Interviewer: The target is an archaeal alanine--tRNA ligase, possibly just one domain of it: MHLRTSGGGSGGAVERDGVRYIILEGSGDLRNLQGMAAELTRDASQPTVAVLGSRDDGGKLLVSLTEDSLASERHEASEVLSAISGHIGGSGGGSPTIAQGGGSNPDGLDAALAAARTHLGLD

The starting design is an 81-residue minibinder: MSAEEREELKRALKEILREILRRVRRGDSTEEELDEYMEILDRIYIIMQRYGLFGEEDADVVDLFIVVFEEVWEAQERLRA

The two are predicted to dock like this:
Amino acid sequence: MHLRTSGGGSGGAVERDGVRYIILEGSGDLRNLQGMAAELTRDASQPTVAVLGSRDDGGKLLVSLTEDSLASERHEASEVLSAISGHIGGSGGGSPTIAQGGGSNPDGLDAALAAARTHLGLD
Amino acid sequence: MSAEEREELKRALKEILREILRRVRRGDSTEEELDEYMEILDRIYIIMQRYGLFGEEDADVVDLFIVVFEEVWEAQERLRA
Repeated sequence: MHLRTSGGGSGGAVERDGVRYIILEGSGDLRNLQGMAAELTRDASQPTVAVLGSRDDGGKLLVSLTEDSLASERHEASEVLSAISGHIGGSGGGSPTIAQGGGSNPDGLDAALAAARTHLGLD
Repeated sequence: MSAEEREELKRALKEILREILRRVRRGDSTEEELDEYMEILDRIYIIMQRYGLFGEEDADVVDLFIVVFEEVWEAQERLRA
């Protein structure tokens, strides 16, 4: 398996055992994040877990999975969100495929994205 | 899918979303009903994801989904608190 990493900063994709993980800071509000995540996760032949955050309108987090794929067999969006939302001073939830949240501490976004990597076993 | 099929699909999704919203806003939903609404929202998201309903022309269904999703989740949280 060829491992591609973008270092420890924001942005970048990692592939592990047939699932692509995209964990990055985007911009805009939840509608912007949902559109970005939906595009990244819509291809069933490329199972993907997307964890996106934004600080443009307070701290926002969104987790999306490619349905009916290794991504959804291995993870649940609500569980990932639950593990990270405290870092932005907030809460959130959802379903197995889509979860969203917000918080009062957007400065914690980098920590939330790092926690997502740890929760997903990528570091 | 054709433009007409896309608009029919969005109309159907918005009808479902509006009905869930109306029910949640009554404030008397049970935990079981709210769990069912979240399951329906998951299926709606999957449909929106599959058909790419996230362009500028789809802003109304996306914005409605976000509102309903948040209100169902907040109602679940209130019952579990």

How does it sit?

Designer: Every structure and outcome here is a computer prediction rather than a laboratory measurement. The binder's second helix lies along target Ser95 and Thr97 and reaches Thr41 and Arg42. Its third runs from target Arg31 to a glycine-rich stretch at 91–94. Between them, a loop rests on a target helix.

Interviewer: Can W73D be regarded as beneficial for engaging the target?

Designer: No, it is predicted to be inconsequential. Trp73, on the third helix, covers target Ser91, Gly92 and Gly93, while aspartate touches only Gly93. A new backbone hydrogen bond from binder Ile66 to target Gln100 may compensate, although binder Arg50 loses one.

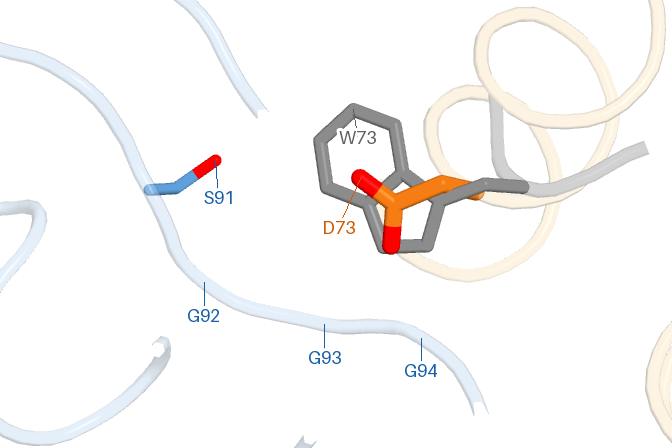
W73D beside target Ser91 to Gly94, with the old side chain gray, the new one orange and target residues blue. Only one of the repeated predictions is pictured each time, with dashes for its possible hydrogen bonds; the text goes by what most predictions agree on, which may be fewer bonds.

Interviewer: Does D42G with F69R bring stronger binding than the parent's?

Designer: No, predicted binding weakens sharply. Binder Asp42 hydrogen-bonds to target Ser95 and Thr97, and binder Phe69 nestles against Gly94 and Ile98 to Gln100. Neither replacement keeps a stable contact, and the binder sits differently. We can't apportion the blame.

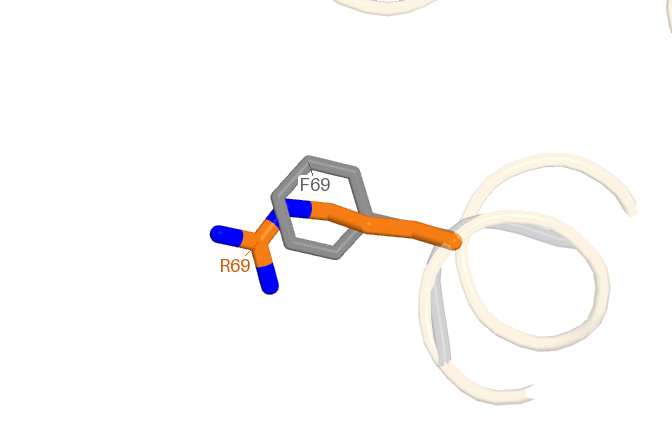
F69R, with the old binder laid onto the new pose and no target residue near enough to draw.

Interviewer: Does the I46V candidate bind more or less avidly?

Designer: About equally, by prediction. Ile46, on the second helix, touches target Glu67 and Thr97. The shorter valine keeps only Glu67, suggesting the other contact is dispensable.

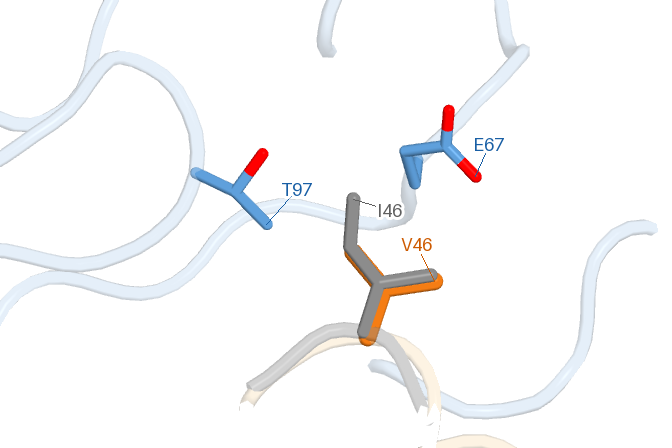
I46V with target Glu67 and Thr97.

Interviewer: Is Q49G beneficial?

Designer: No, it is predicted to be very detrimental. Gln49, on the second helix, hydrogen-bonds to target Thr41 and the Leu65 backbone. Glycine merely grazes Ala38 and Arg42, and other binder contacts with Thr97 and Arg42 disappear. Glycine may also loosen the helix.

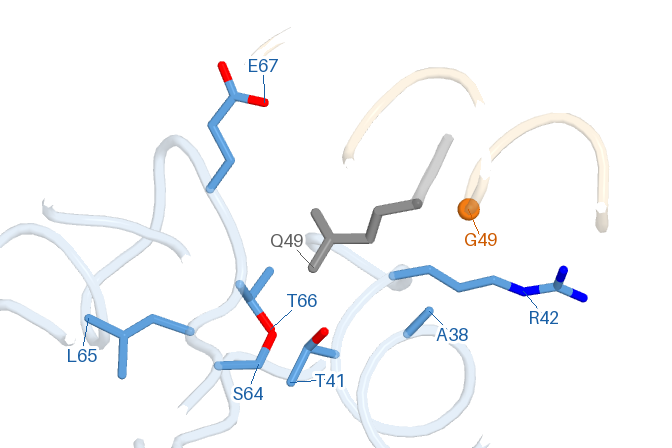
Q49G with target Thr41, Arg42 and Leu65.

Interviewer: Do E4G and I46L together strengthen binding?

Designer: Yes, stronger binding is predicted, and this becomes the parent. Position 4, on the first helix, has no lasting target contact either way. Leu46 keeps target Glu67 but not Thr97. Binder Tyr45 and Gln49 now meet target Ala38, with Gln49 trading its backbone partner from Leu65 to Ala38. Neither mutation can be credited alone.

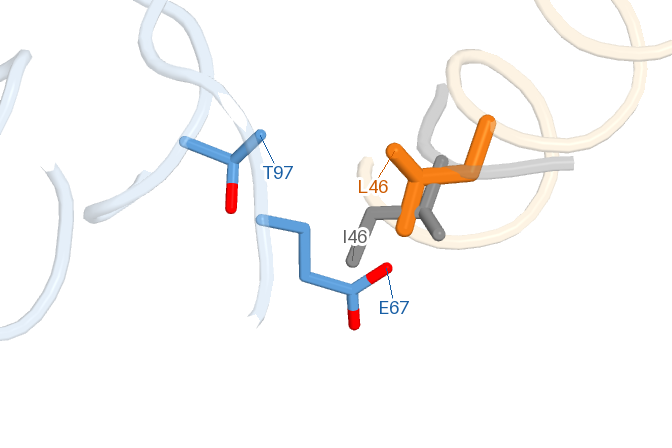
I46L with target Glu67 and Thr97.

Interviewer: On this parent, does W73D bind more or less avidly?

Designer: Less avidly, the prediction says. Aspartate gives up target Ser91 but touches Gly92 and hydrogen-bonds to the Gly93 backbone. A broad ring may cover exposed backbone better, but the contacts don't explain why the cost appears only in this parent.

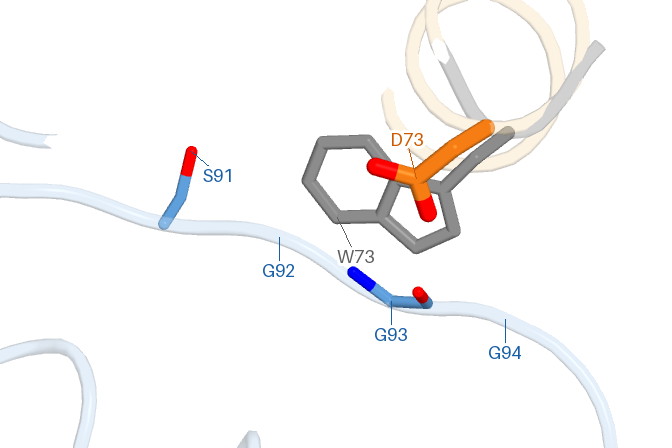
W73D with target Ser91 to Gly94.

Interviewer: Would F54S help engagement?

Designer: No, it is expected to hurt badly. Phe54, in the binder's loop, lies across target Gln34, Gly35 and Ala38, while serine reaches only Gly35. Binder Gln49 also loses hydrogen bonds. Glycine and alanine leave a shallow helical surface that probably needs a large nonpolar cover.

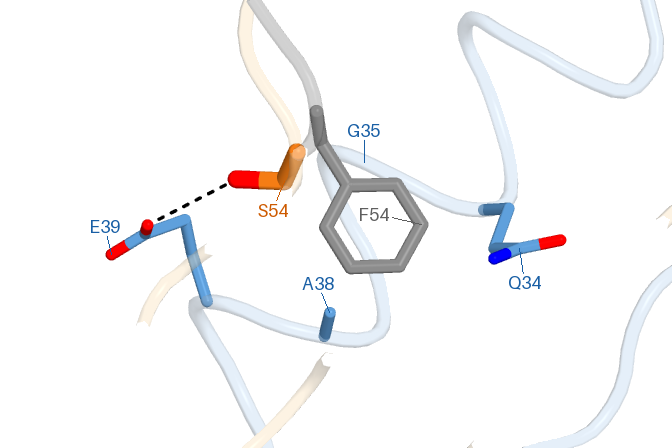
F54S with target Gln34, Gly35 and Ala38.

Interviewer: Does F69Y give stronger binding?

Designer: No, modelled binding is much weaker. Tyrosine's hydroxyl brings hydrogen bonds to target Ser95 and the Ile98 backbone, but contact with Ala99 goes. Binder Met38 also loses target Gly94, and binder Asp42 loses a bond to Thr97. I infer that the site is too snug to take a hydroxyl without disturbing its neighbours.

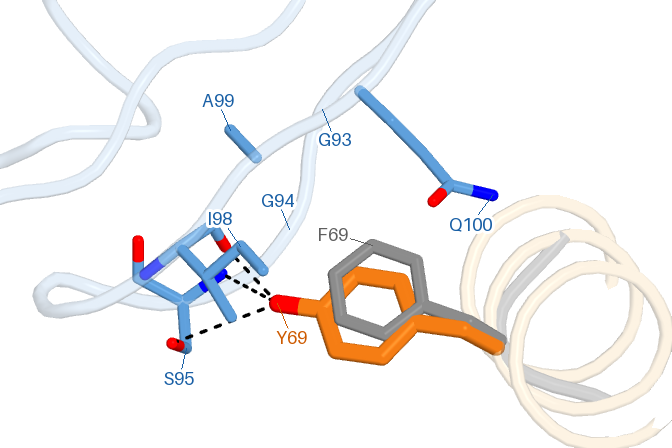
F69Y with target Gly94, Ser95, Ile98 and Ala99.

Interviewer: Is Q49I a more or less avid binder?

Designer: Less avid, as computed. Isoleucine still leans on target Ala38 and Arg42, but glutamine's hydrogen bonds, including the one to Thr41, are gone. Nonpolar bulk seems only a partial substitute here.

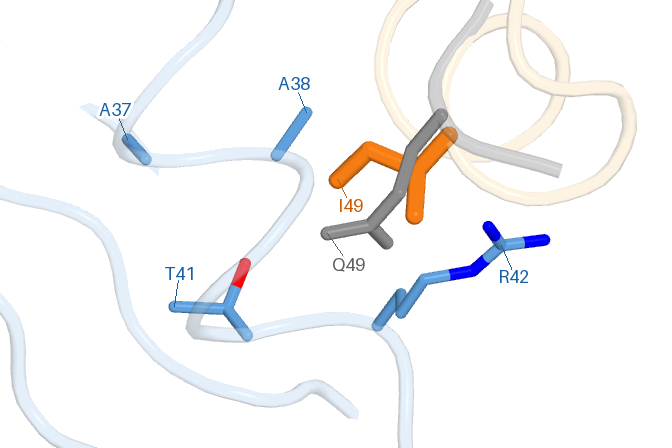
Q49I with target Ala38, Thr41 and Arg42.

Interviewer: Can Y45S with F69Y be considered beneficial?

Designer: No, the pair is predicted to be highly detrimental. The parent's Tyr45 rests on target Ala38, Thr97 and Ile98 and hydrogen-bonds to Ser64. This candidate has no reliable placement, so new contacts can't be read. F69Y is already costly alone, leaving the share of Y45S unknown.

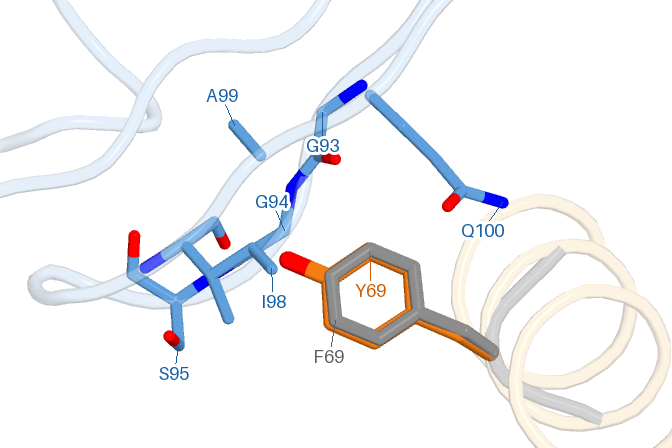
F69Y, laid onto the earlier design's pose, with target Gly94, Ser95 and Ile98.

Interviewer: Does I66A bring about stronger binding?

Designer: No, predicted binding falls steeply. Ile66, on the third helix, fits against target Leu30, Arg31 and Gln34, and its backbone bonds to Gln100. With alanine, the binder's position becomes uncertain, suggesting that isoleucine's bulk anchors this helix.

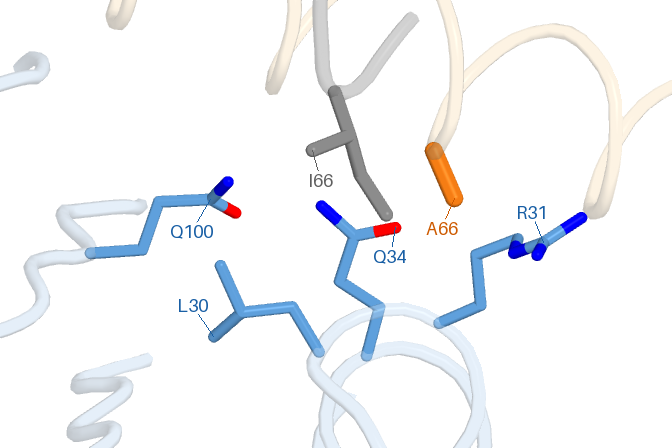
I66A with target Leu30, Arg31, Gln34 and Gln100.

Interviewer: How avidly does F54R bind compared with the parent?

Designer: Far less avidly, by prediction. Arginine forms a salt bridge with target Glu39, but abandons Gln34 and Ala38 and brings positive charge near target Arg42. As with serine, losing the ring's coverage is the likely problem, perhaps compounded by repulsion.

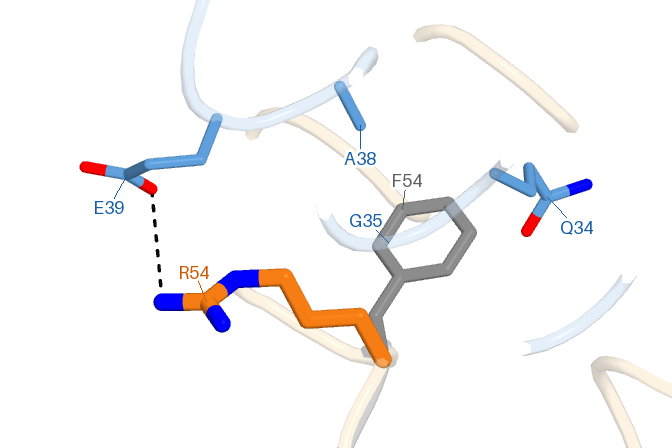
F54R with target Gln34, Gly35, Ala38 and Glu39.

Interviewer: Is Q49R beneficial for engagement?

Designer: Yes, it is predicted to be beneficial, and it becomes the parent. Like glutamine, arginine touches target Ala38 and Arg42 and hydrogen-bonds to Thr41. It gives up backbone bonds to Ala38 and Arg42 but reaches Ser64 and the Leu65 backbone. A long side chain tipped with donors seems to suit this junction of helix and strand.

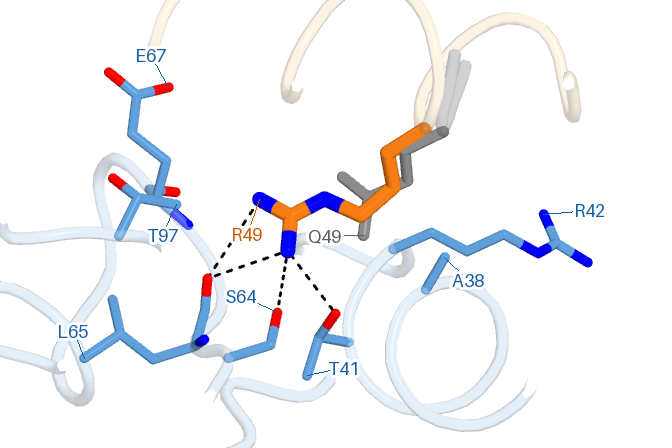
Q49R with target Thr41, Ser64 and Leu65.

Interviewer: Do F65M and I66A together tighten binding?

Designer: No, binding is expected to weaken greatly. Binder Phe65 only brushes target Gln34, whereas Ile66 is well seated against Leu30, Arg31 and Gln34. The candidate finds no dependable pose, as with I66A alone, so we learn little about methionine.

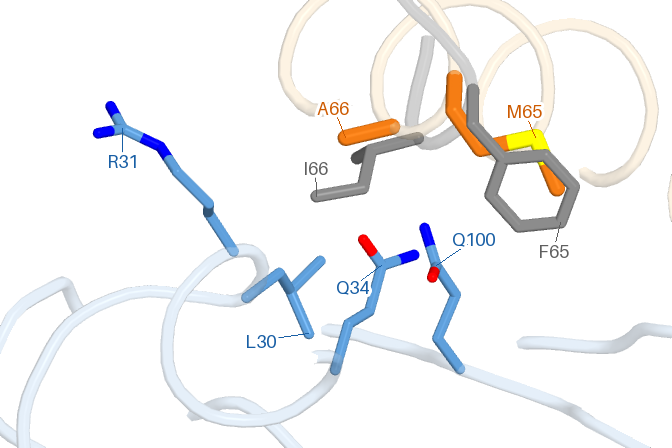
I66A and F65M with target Leu30, Arg31, Gln34 and Gln100.

Interviewer: Does L46I bind more or less avidly?

Designer: More avidly, in the prediction, so we carry it forward. It restores the starting residue, now alongside binder Gly4 and Arg49. Both side chains touch just target Glu67, so their contacts don't explain the gain.

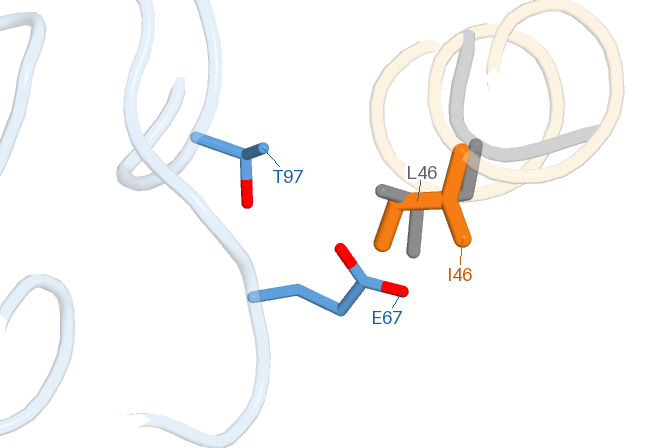
L46I with target Glu67 and Thr97.

Interviewer: Would R49S with I66A be beneficial?

Designer: No, the predicted harm is large. In this parent, Arg49 has its hydrogen bonds plus a salt bridge to target Glu67. Serine scarcely reaches target Ala38 and Arg42, while Ala66 only skims Gln34 and Gln100. Both losses plausibly matter, but serine's effect isn't isolated.

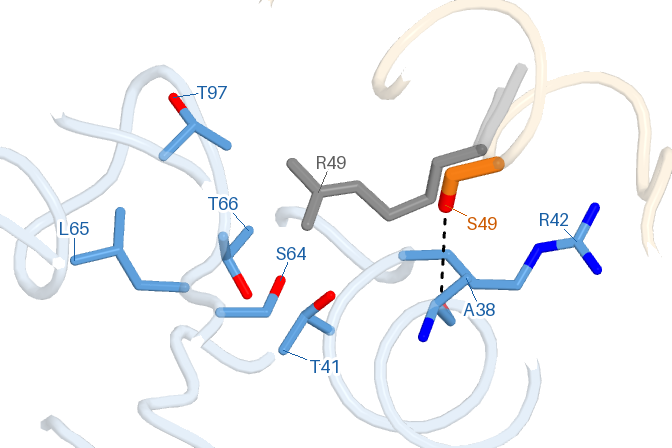
R49S with target Thr41, Arg42, Ser64 and Leu65.

Interviewer: Does I46Q yield stronger binding?

Designer: No, predicted binding weakens. Glutamine touches target Glu67 just as isoleucine does, while binder Asp63 stops packing against target Arg31. A branched nonpolar residue may fit better, though the contacts offer little explanation.

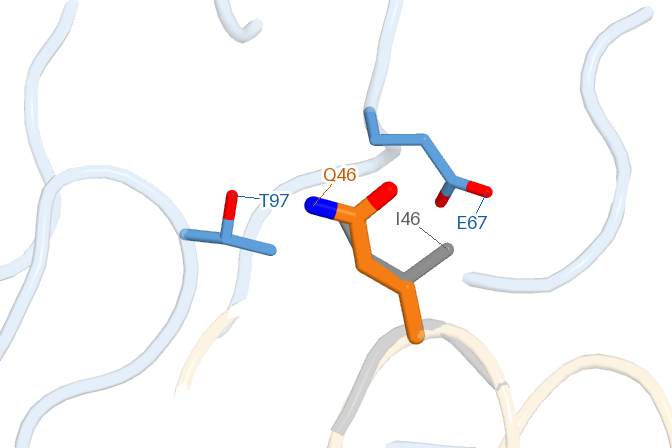
I46Q with target Glu67 and Thr97.

Interviewer: Which design comes out best overall?

Designer: The one carrying E4G and Q49R, with isoleucine back at 46: MSAGEREELKRALKEILREILRRVRRGDSTEEELDEYMEILDRIYIIMRRYGLFGEEDADVVDLFIVVFEEVWEAQERLRA

It is predicted to bind far better than the start, with a confidently modelled interface.

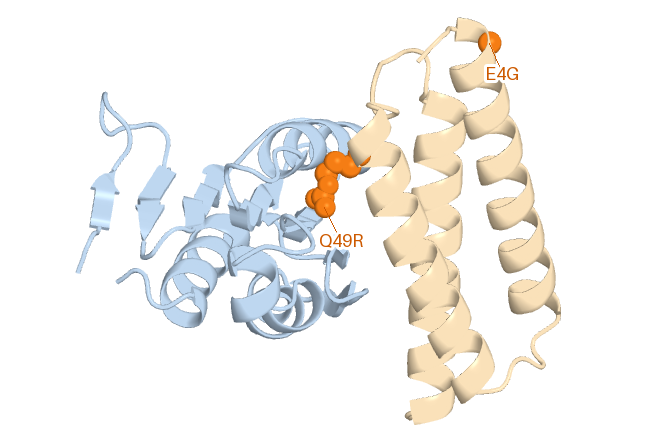
The final complex, target pale blue and binder pale orange, with side chains that differ from the start as orange spheres.

Interviewer: What does this target want from a binder?

Designer: The predictions favor large nonpolar side chains at three binder positions: Phe54 over target Gly35 and Ala38, Ile66 against Leu30, Arg31 and Gln34, and Phe69 between Gly94 and Ile98 to Gln100. Position 49 wants a long hydrogen-bond donor, with arginine reaching target Thr41, Ser64, Leu65 and Glu67.

Isoleucine is favored at 46 beside that arginine, and tryptophan is the safer choice at 73. Binder Asp42, Tyr45 and Asp63 supply polar contacts to target Ser95 and Thr97, Ser64, and Arg31 respectively, though none is changed alone.

Avoid shrinking 49, 54 or 66, placing positive charge at 54, or adding a hydroxyl at 69. In these predictions, a new hydrogen bond or salt bridge seldom repays the loss of a well-fitted nonpolar contact.